Scientist: Which surface of the target does the binder cover? The target is an acyl carrier protein from Bacteroidota, and the binder is a nanobody.

Target sequence: MERDELLEMAREEIFDKMHEFNYINNIEVIDDVREDSNLSSDLAMDIFDLLEVLMGIEEKMDIRIPDDVFGDKSVDELTVGIFVDMLYDWFKSK

Starting nanobody: QVQLQESGGGLVQAGGSLRLSCAASGNPLGISSFGWYRQAPGKEREFVAAIAYDGRTYYADSVKGRFTISRDNAKNTVYLQMNSLKPEDTAVYYCASRARLYWGQGTQVTVSS

Backbone model:
């Protein structure tokens, strides 16, 4: 799997989770899930949202991502790009 | 459609314990993840704990080691065991499902010093 493929999978999972949340709660739709989007400040994600996105990726790839893949980083320290980079690095190291 | 109802809140002395329950209806627990949030007066609602459908758990640093989230899929119920309670744990506690798509109405927990 290439990084660009993982990036697109991650963008799709984030968009689907956050679009449904915003629609049901009558919050305006998120414009775009960019590589430079901050998961917290731009996309309003917390740790529970991040867990749901990770489980979506696990399901699509039929894998189990370790609980500590992001080390000590909090959600507000992750952009989409950093999120994908750290997952990709873990995936290549297996 | 998921509906969530919290129970088990109350008044407790500091150092005490409470167990909160979140009863879920509409067949929600099979593949759903659940979480607990809390909101103290004048503060924003904050994350407390989450449990995935496969049993993985996550905790806010402020409750790690004191609180335990669990689920009983046969009873469609999620639990929050709260030990070593502190006055700063005083809040309305909310159960949430599917990354905050569905919320209960909340149960008050008051910890007196």
């Amino acid at each position: 799997m290439e990084r660009d493929e993982l990036l697109e999978m991650a963008r799709e999972e984030i968009f689907d989770k956050m679009h449904e949340f915003n629609y049901i709660n009558n919050i305006e739709v998120i414009d775009d899930v960019r590589e430079d989007s901050n998961l917290s400040s731009d996309l309003a994600m917390d740790i529970f949202d991040l867990l749901e996105v990770l489980m979506g990726i696990e399901e699509k790839m039929d894998i189990r991502i370790p609980d500590d893949v992001f080390g000590d980083k909090s959600v507000d320290e992750l952009t989409v790009g950093i999120f994908v980079d750290m997952l990709y690095d873990w995936f290549k190291s297996k | 459609q998921v509906q969530l109802q919290e129970s088990g809140g109350g008044l407790v002395q500091a150092g005490g314990s409470l167990r909160l329950s979140c009863a879920a209806s509409g067949n929600p627990l099979g593949i759903s993840s659940f979480g607990w949030y809390r909101q103290a007066p004048g503060k924003e609602r904050e994350f407390v704990a989450a449990i995935a459908y496969d049993g993985r758990t996550y905790y806010a640093d402020s409750v790690k080691g004191r609180f335990t989230i669990s689920r009983d899929n046969a009873k469609n119920t999620v639990y929050l065991q709260m030990n070593s309670l502190k006055p700063e744990d005083t809040a309305v506690y909310y159960c949430a499902s599917r990354a905050r798509l569905y919320w209960g109405q909340g149960t008050q927990v008051t910890v007196s010093s």

Colleague: A mostly helical face, where the target's hydrophobic F21, I47, F48, L51 and M55 lie among acidic residues such as E20, D46, D49, E52 and E58. Numbering runs sequentially along each chain, without an antibody scheme. All structures and effects on binding here are computed best guesses, not measurements.

Scientist: How is binding affected by swapping the nanobody's S to F at position 33, A to L at 52 and R to G at 56?

Colleague: It is predicted to become far less favourable. S33 in CDR1 lies against the target's F48 and E52, while in CDR2, A52 meets target M55 and R56 forms a salt bridge with target E58. The variant has no reliable placement. Crowding or the lost charge pair could be responsible.

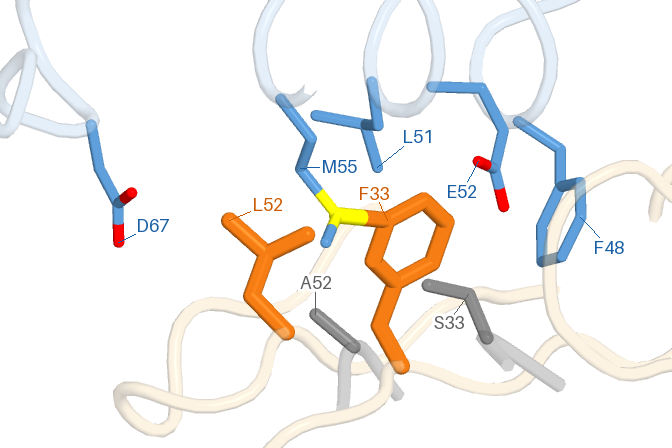
S to F at 33 and A to L at 52 near target F48, E52 and M55, with old side chains gray, new ones orange and target residues blue. The close-ups each come from a single predicted structure, whose polar contacts are dashed; some don't hold up in repeat predictions, and the text doesn't count them.

Scientist: Do S to K at 33, D to H at 54 and R to Y at 56 leave binding intact?

Colleague: No, predicted binding is badly impaired, with no dependable pose. Replacing D54 in CDR2 removes a negative charge near the target's E58, but the bridge from R56 goes too, and lysine needs much more room than serine.

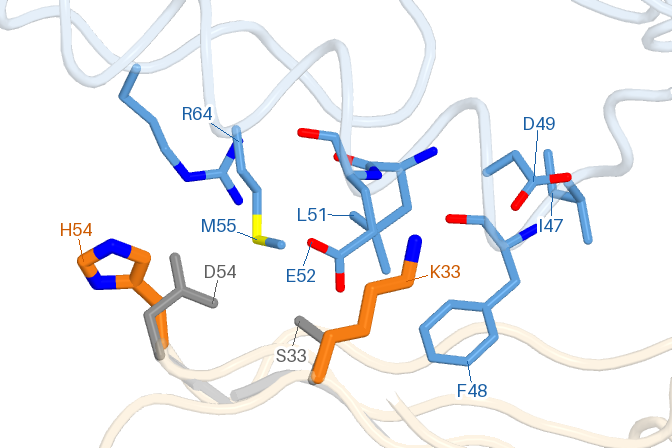
S to K at 33 and D to H at 54, overlaid on the earlier pose near target F48, E52 and R64.

Scientist: Does the variant with L to G at 101 lose affinity?

Colleague: Yes, in the prediction. This CDR3 leucine rests against the target's E20 and F21. Glycine leaves no side chain to cover them and loosens the backbone, which may be why the variant finds no clear position.

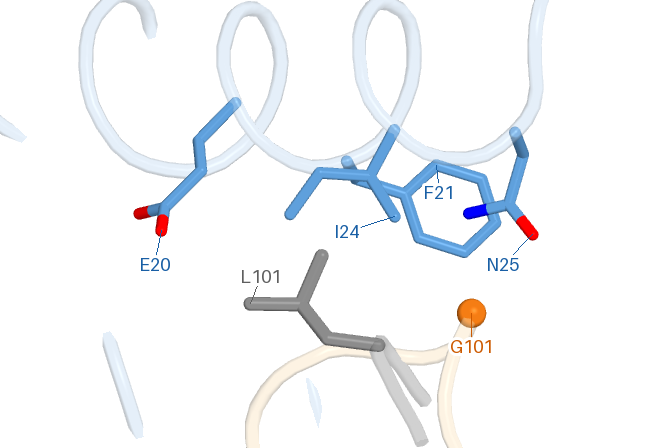
L to G at 101, overlaid on the earlier pose near target E20 and F21.

Scientist: What happens with Y to S at 53, R to Q at 100 and L to I at 101?

Colleague: Predicted binding weakens, and the pose is uncertain. Y53 in CDR2 covers target M55. R100 in CDR3 bridges to target D46 and D49 and hydrogen-bonds to the backbone of A44. Neutral glutamine cannot keep those bridges, though the smaller serine or differently branched isoleucine may also matter.

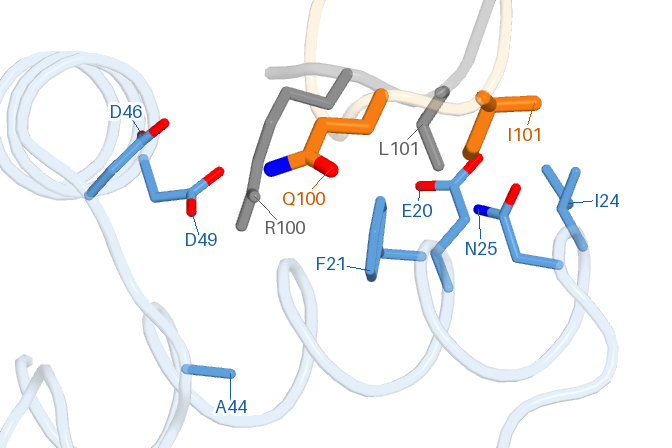
R to Q at 100 and L to I at 101, overlaid on the earlier pose near target F21, D46 and D49.

Scientist: Does binding survive S to Y at 33, A to S at 50 and D to S at 54?

Colleague: No, it is predicted to suffer greatly, and no trustworthy complex emerges. Both S33 and CDR2's A50 touch the target's F48. A bulky ring at one position and a polar hydroxyl at the other may suit that spot poorly.

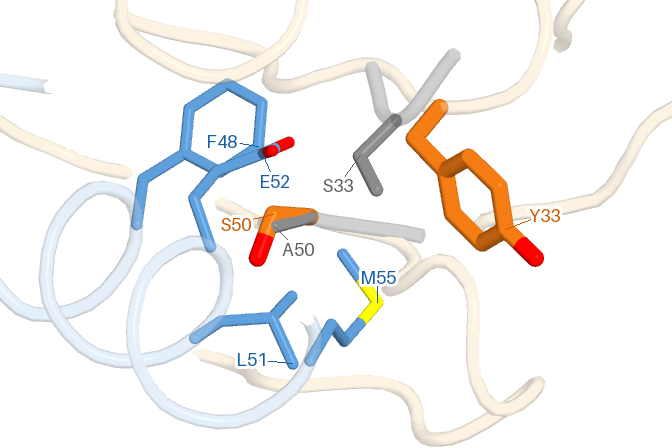
S to Y at 33 and A to S at 50, overlaid on the earlier pose near target F48 and L51.

Scientist: Do G to R at 35 and R to N at 100 cost affinity?

Colleague: Yes, a great deal of predicted affinity, with the placement unresolved. G35 in CDR1 only grazes target F48, and arginine may not fit there. Asparagine also lacks the reach and charge that R100 offers the target's aspartates.

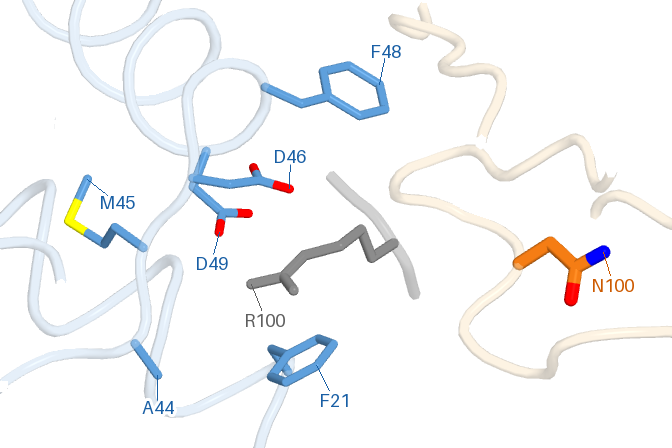
R to N at 100, overlaid on the earlier pose near target A44, D46 and D49.

Scientist: How does binding respond to G to L at 35 with L to Y at 101?

Colleague: Its computed favourability drops sharply, again without a credible pose. Both swaps add bulk, near target F48 and F21 respectively. Even a hydrophobic side chain may be too large at 35, but neither swap is isolated.

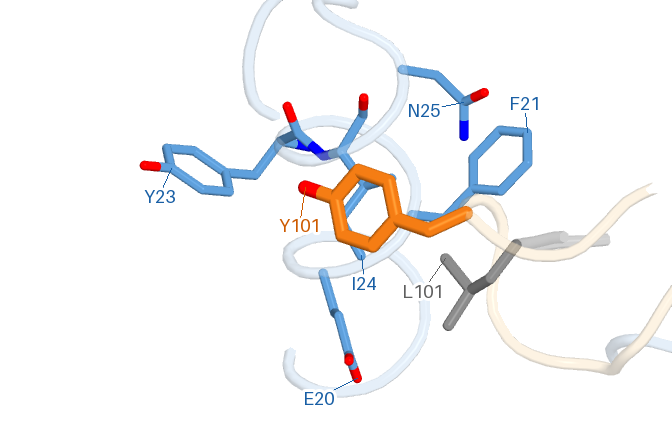
L to Y at 101, overlaid on the earlier pose near target E20, F21 and I24.

Scientist: Does A to V at 50 leave binding intact?

Colleague: Yes, and it is predicted to improve it. Valine keeps alanine's contact with target F48 and also reaches L51, probably filling a little hydrophobic space. This variant becomes the working design.

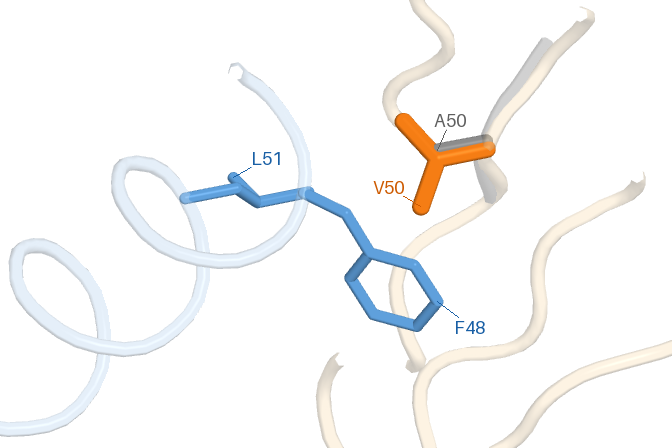
A to V at 50 beside target F48 and L51.

Scientist: Does that design lose affinity with D to S at 54?

Colleague: Yes, it is expected to. Although near the target's E58, D54 now forms a salt bridge with its R64, whereas serine makes no lasting contact. The nanobody's R56 gains bonds to target D67 and the I65 backbone, and its Y58 leans on D67, apparently without compensating. The swap is not kept.

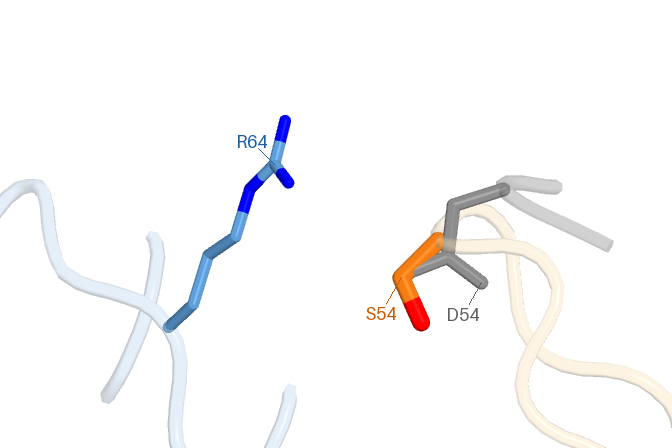
D to S at 54 beside target R64.

Scientist: What do I to D at 31 and R to L at 56 do to binding?

Colleague: They make it much less favourable in the prediction, leaving no convincing pose. I31 in CDR1 has no regular target contact, but aspartate adds negative charge facing an acidic protein. Leucine might imitate R56's contact with target L51, yet cannot bridge to E58.

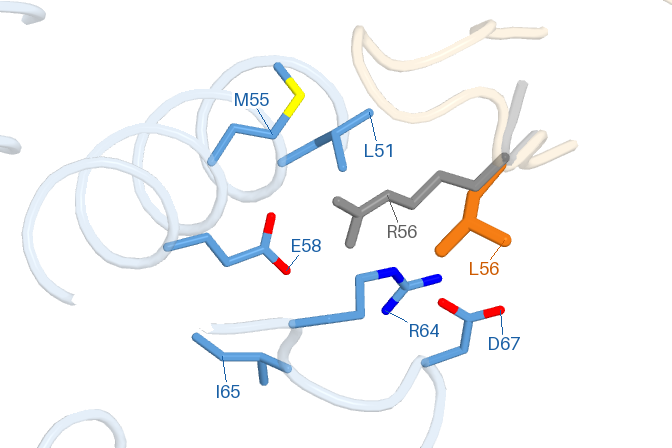
R to L at 56, overlaid on the earlier pose near target L51, E58 and R64.

Scientist: Does binding hold up with A to L at 52, D to S at 54 and R to S at 98?

Colleague: Yes, predicted binding improves, and this becomes the working design. Leucine touches target L51 and M55 as alanine does, perhaps more fully. Position 98 in CDR3 trades a salt bridge with target E20 for a hydrogen bond to E52. S54 gives up the bridge to target R64 and just brushes M55. Elsewhere, Y53 reaches target E59, R56 bonds to target D67 and the I65 backbone, and V50 loses target L51.

Because the swap at 54 is unfavourable alone, the gain presumably depends on one or both of its companions.

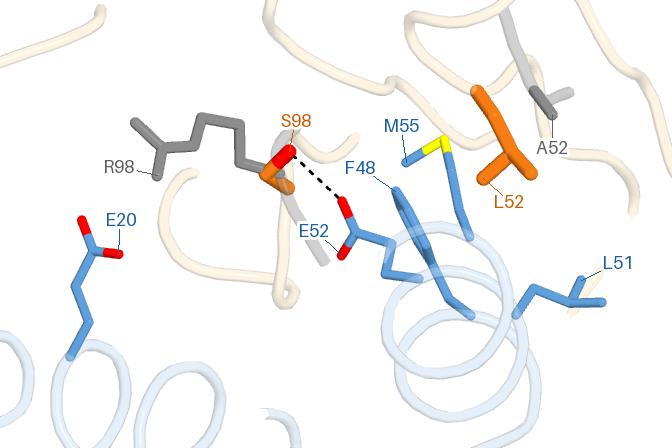
A to L at 52 and R to S at 98 among target E20, L51, E52 and M55.

Scientist: Is affinity lost with F to I at 34 and R to W at 56?

Colleague: Yes, modelled affinity falls. Either residue at 34, in CDR1, only skims target F48. Tryptophan lies against target E58 but forfeits arginine's bridges to E58 and D67 and its bond to the I65 backbone. That seems the likelier cause.

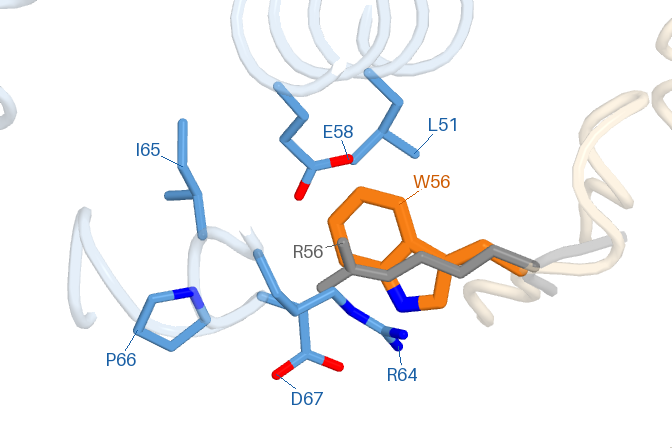
R to W at 56 near target E58, I65 and D67.

Scientist: How is binding affected by S to R at 98 with R to W at 100?

Colleague: Its predicted favourability goes down. R98 takes over the bridges to target D46 and D49 and touches F48, while W100 finds no stable contact. The bond from R100 to the target's A44 backbone disappears, as do those from S98 and the A99 backbone to target E52. Preserving the charge pairs appears insufficient.

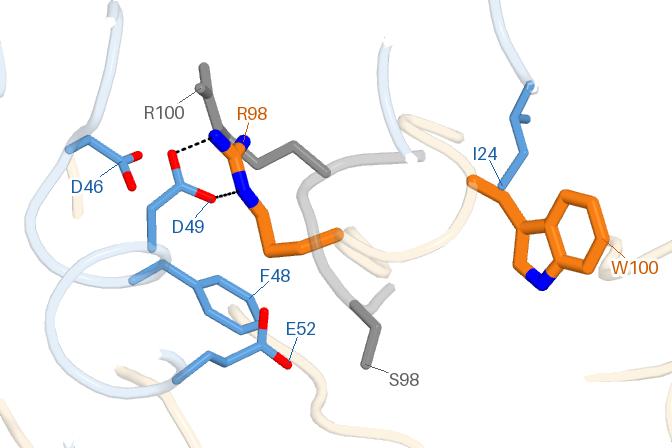
R to W at 100 and S to R at 98 near target D46, D49 and E52, with the old binder overlaid on the new pose.

Scientist: Do S to F at 33, V to A at 50 and L to I at 101 leave binding intact?

Colleague: No, computed binding is severely impaired and the placement unreliable. Phenylalanine cannot make S33's hydrogen bond to target E52, alanine undoes the earlier helpful swap, and isoleucine reshapes the contact with target E20, F21 and I24. Their shares cannot be separated.

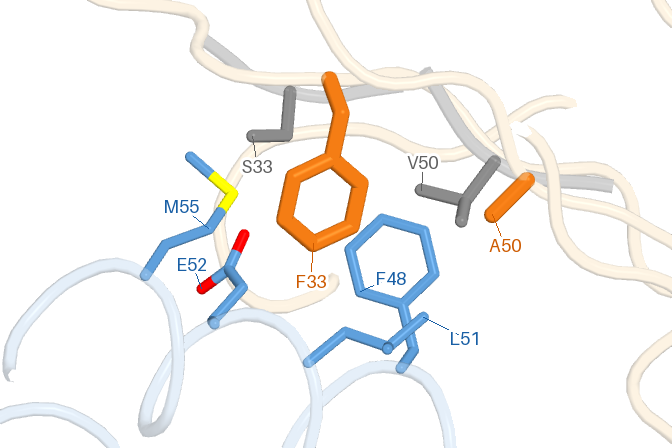
S to F at 33 and V to A at 50 near target F48, L51 and E52.

Scientist: Does the variant with Y to N at 53 lose affinity?

Colleague: No, predicted affinity is about the same. Asparagine still touches target M55 but loses tyrosine's contact and hydrogen bond with E59, suggesting that these add little. The working design keeps tyrosine.

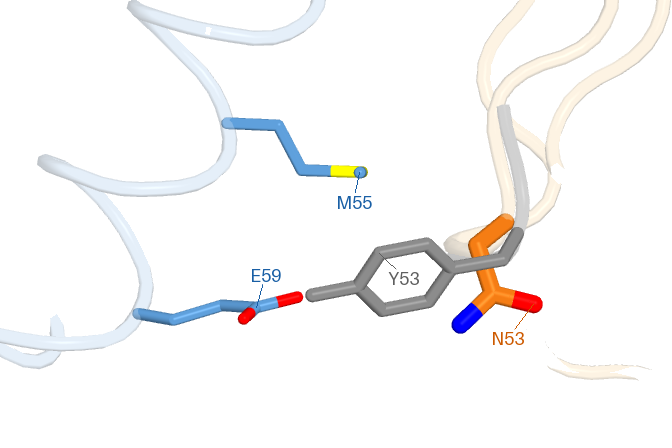
Y to N at 53 beside target M55 and E59.

Scientist: What about Y to R at 53 with A to S at 99?

Colleague: Predicted binding becomes more favourable, and both carry forward. Arginine stays against target M55 and turns the hydrogen bond with E59 into a salt bridge. In CDR3, serine adds a hydrogen bond to target K17, which alanine merely touches, and keeps the backbone bond to E52. Either could supply the gain.

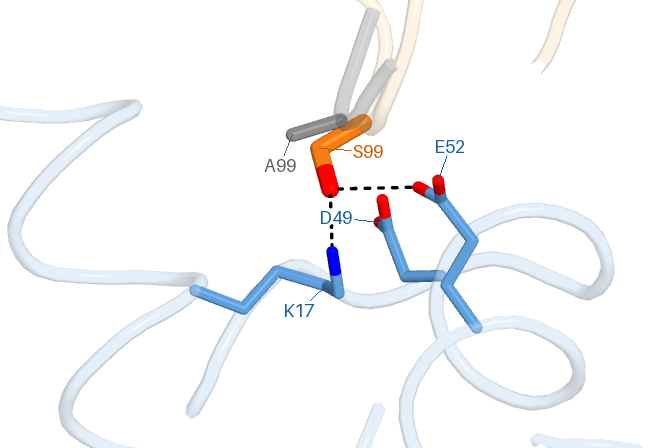
A to S at 99 near target K17, D49 and E52.

Scientist: Does L to F at 52 preserve binding?

Colleague: No, it is predicted to impair it. The ring touches target E52 as well as L51 and M55, and R56 gains contact with target M55. However, R53 loses target M55 and E59, and S98 loses its bond to target E52. The extra bulk seems to disturb neighbouring contacts.

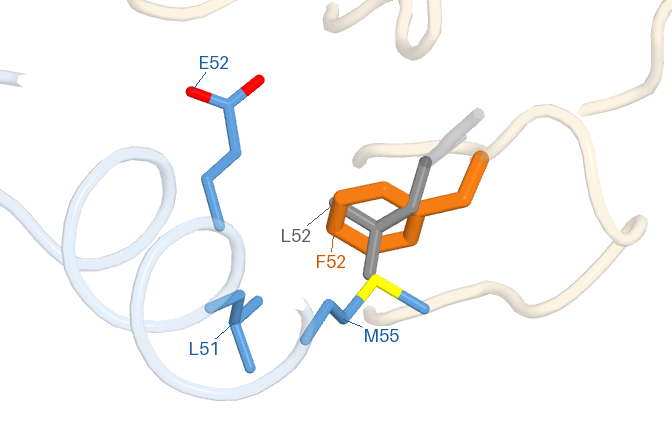
L to F at 52 among target L51, E52 and M55.

Scientist: Which design is best overall?

Colleague: The working design with V50, L52, R53, S54, S98 and S99. Its predicted binding is far better than the start's, though the modelled interface is only moderately certain.

Its sequence: QVQLQESGGGLVQAGGSLRLSCAASGNPLGISSFGWYRQAPGKEREFVAVILRSGRTYYADSVKGRFTISRDNAKNTVYLQMNSLKPEDTAVYYCASSSRLYWGQGTQVTVSS

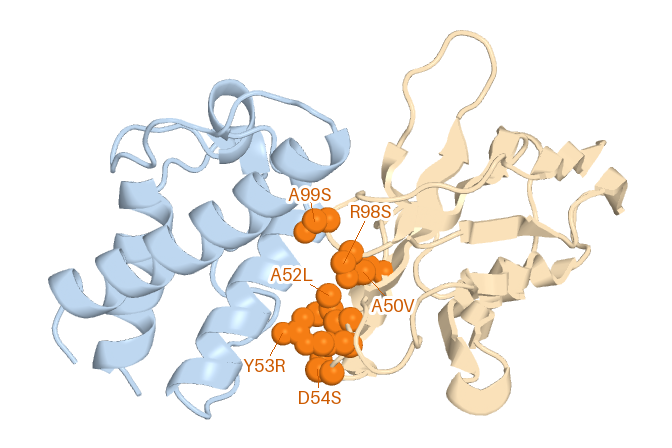
The whole final complex, with the target pale blue, the binder pale orange and side chains that differ from the start as orange spheres.

Scientist: So what does this target want from a binder?

Colleague: The predictions favour moderately sized hydrophobic side chains on its nonpolar patches: valine at 50 against target F48, leucine at 52 against L51 and M55, and leucine at 101 against F21 and I24. The nanobody's Y37, F47 and Y58 also cover target I47, F48 and L51, though no variant probes them.

Around that centre, they favour arginine at 56 for target E58 and D67, at 100 for D46 and D49, and possibly at the more tolerant 53 for E59. Serines at 33, 98 and 99 supply hydrogen bonds to target E52 and K17.

They argue against phenylalanine at 52 and glycine at 101. Bulk at 33 or 35 and replacing R56 or R100 also look best avoided, although that evidence comes only from combined swaps.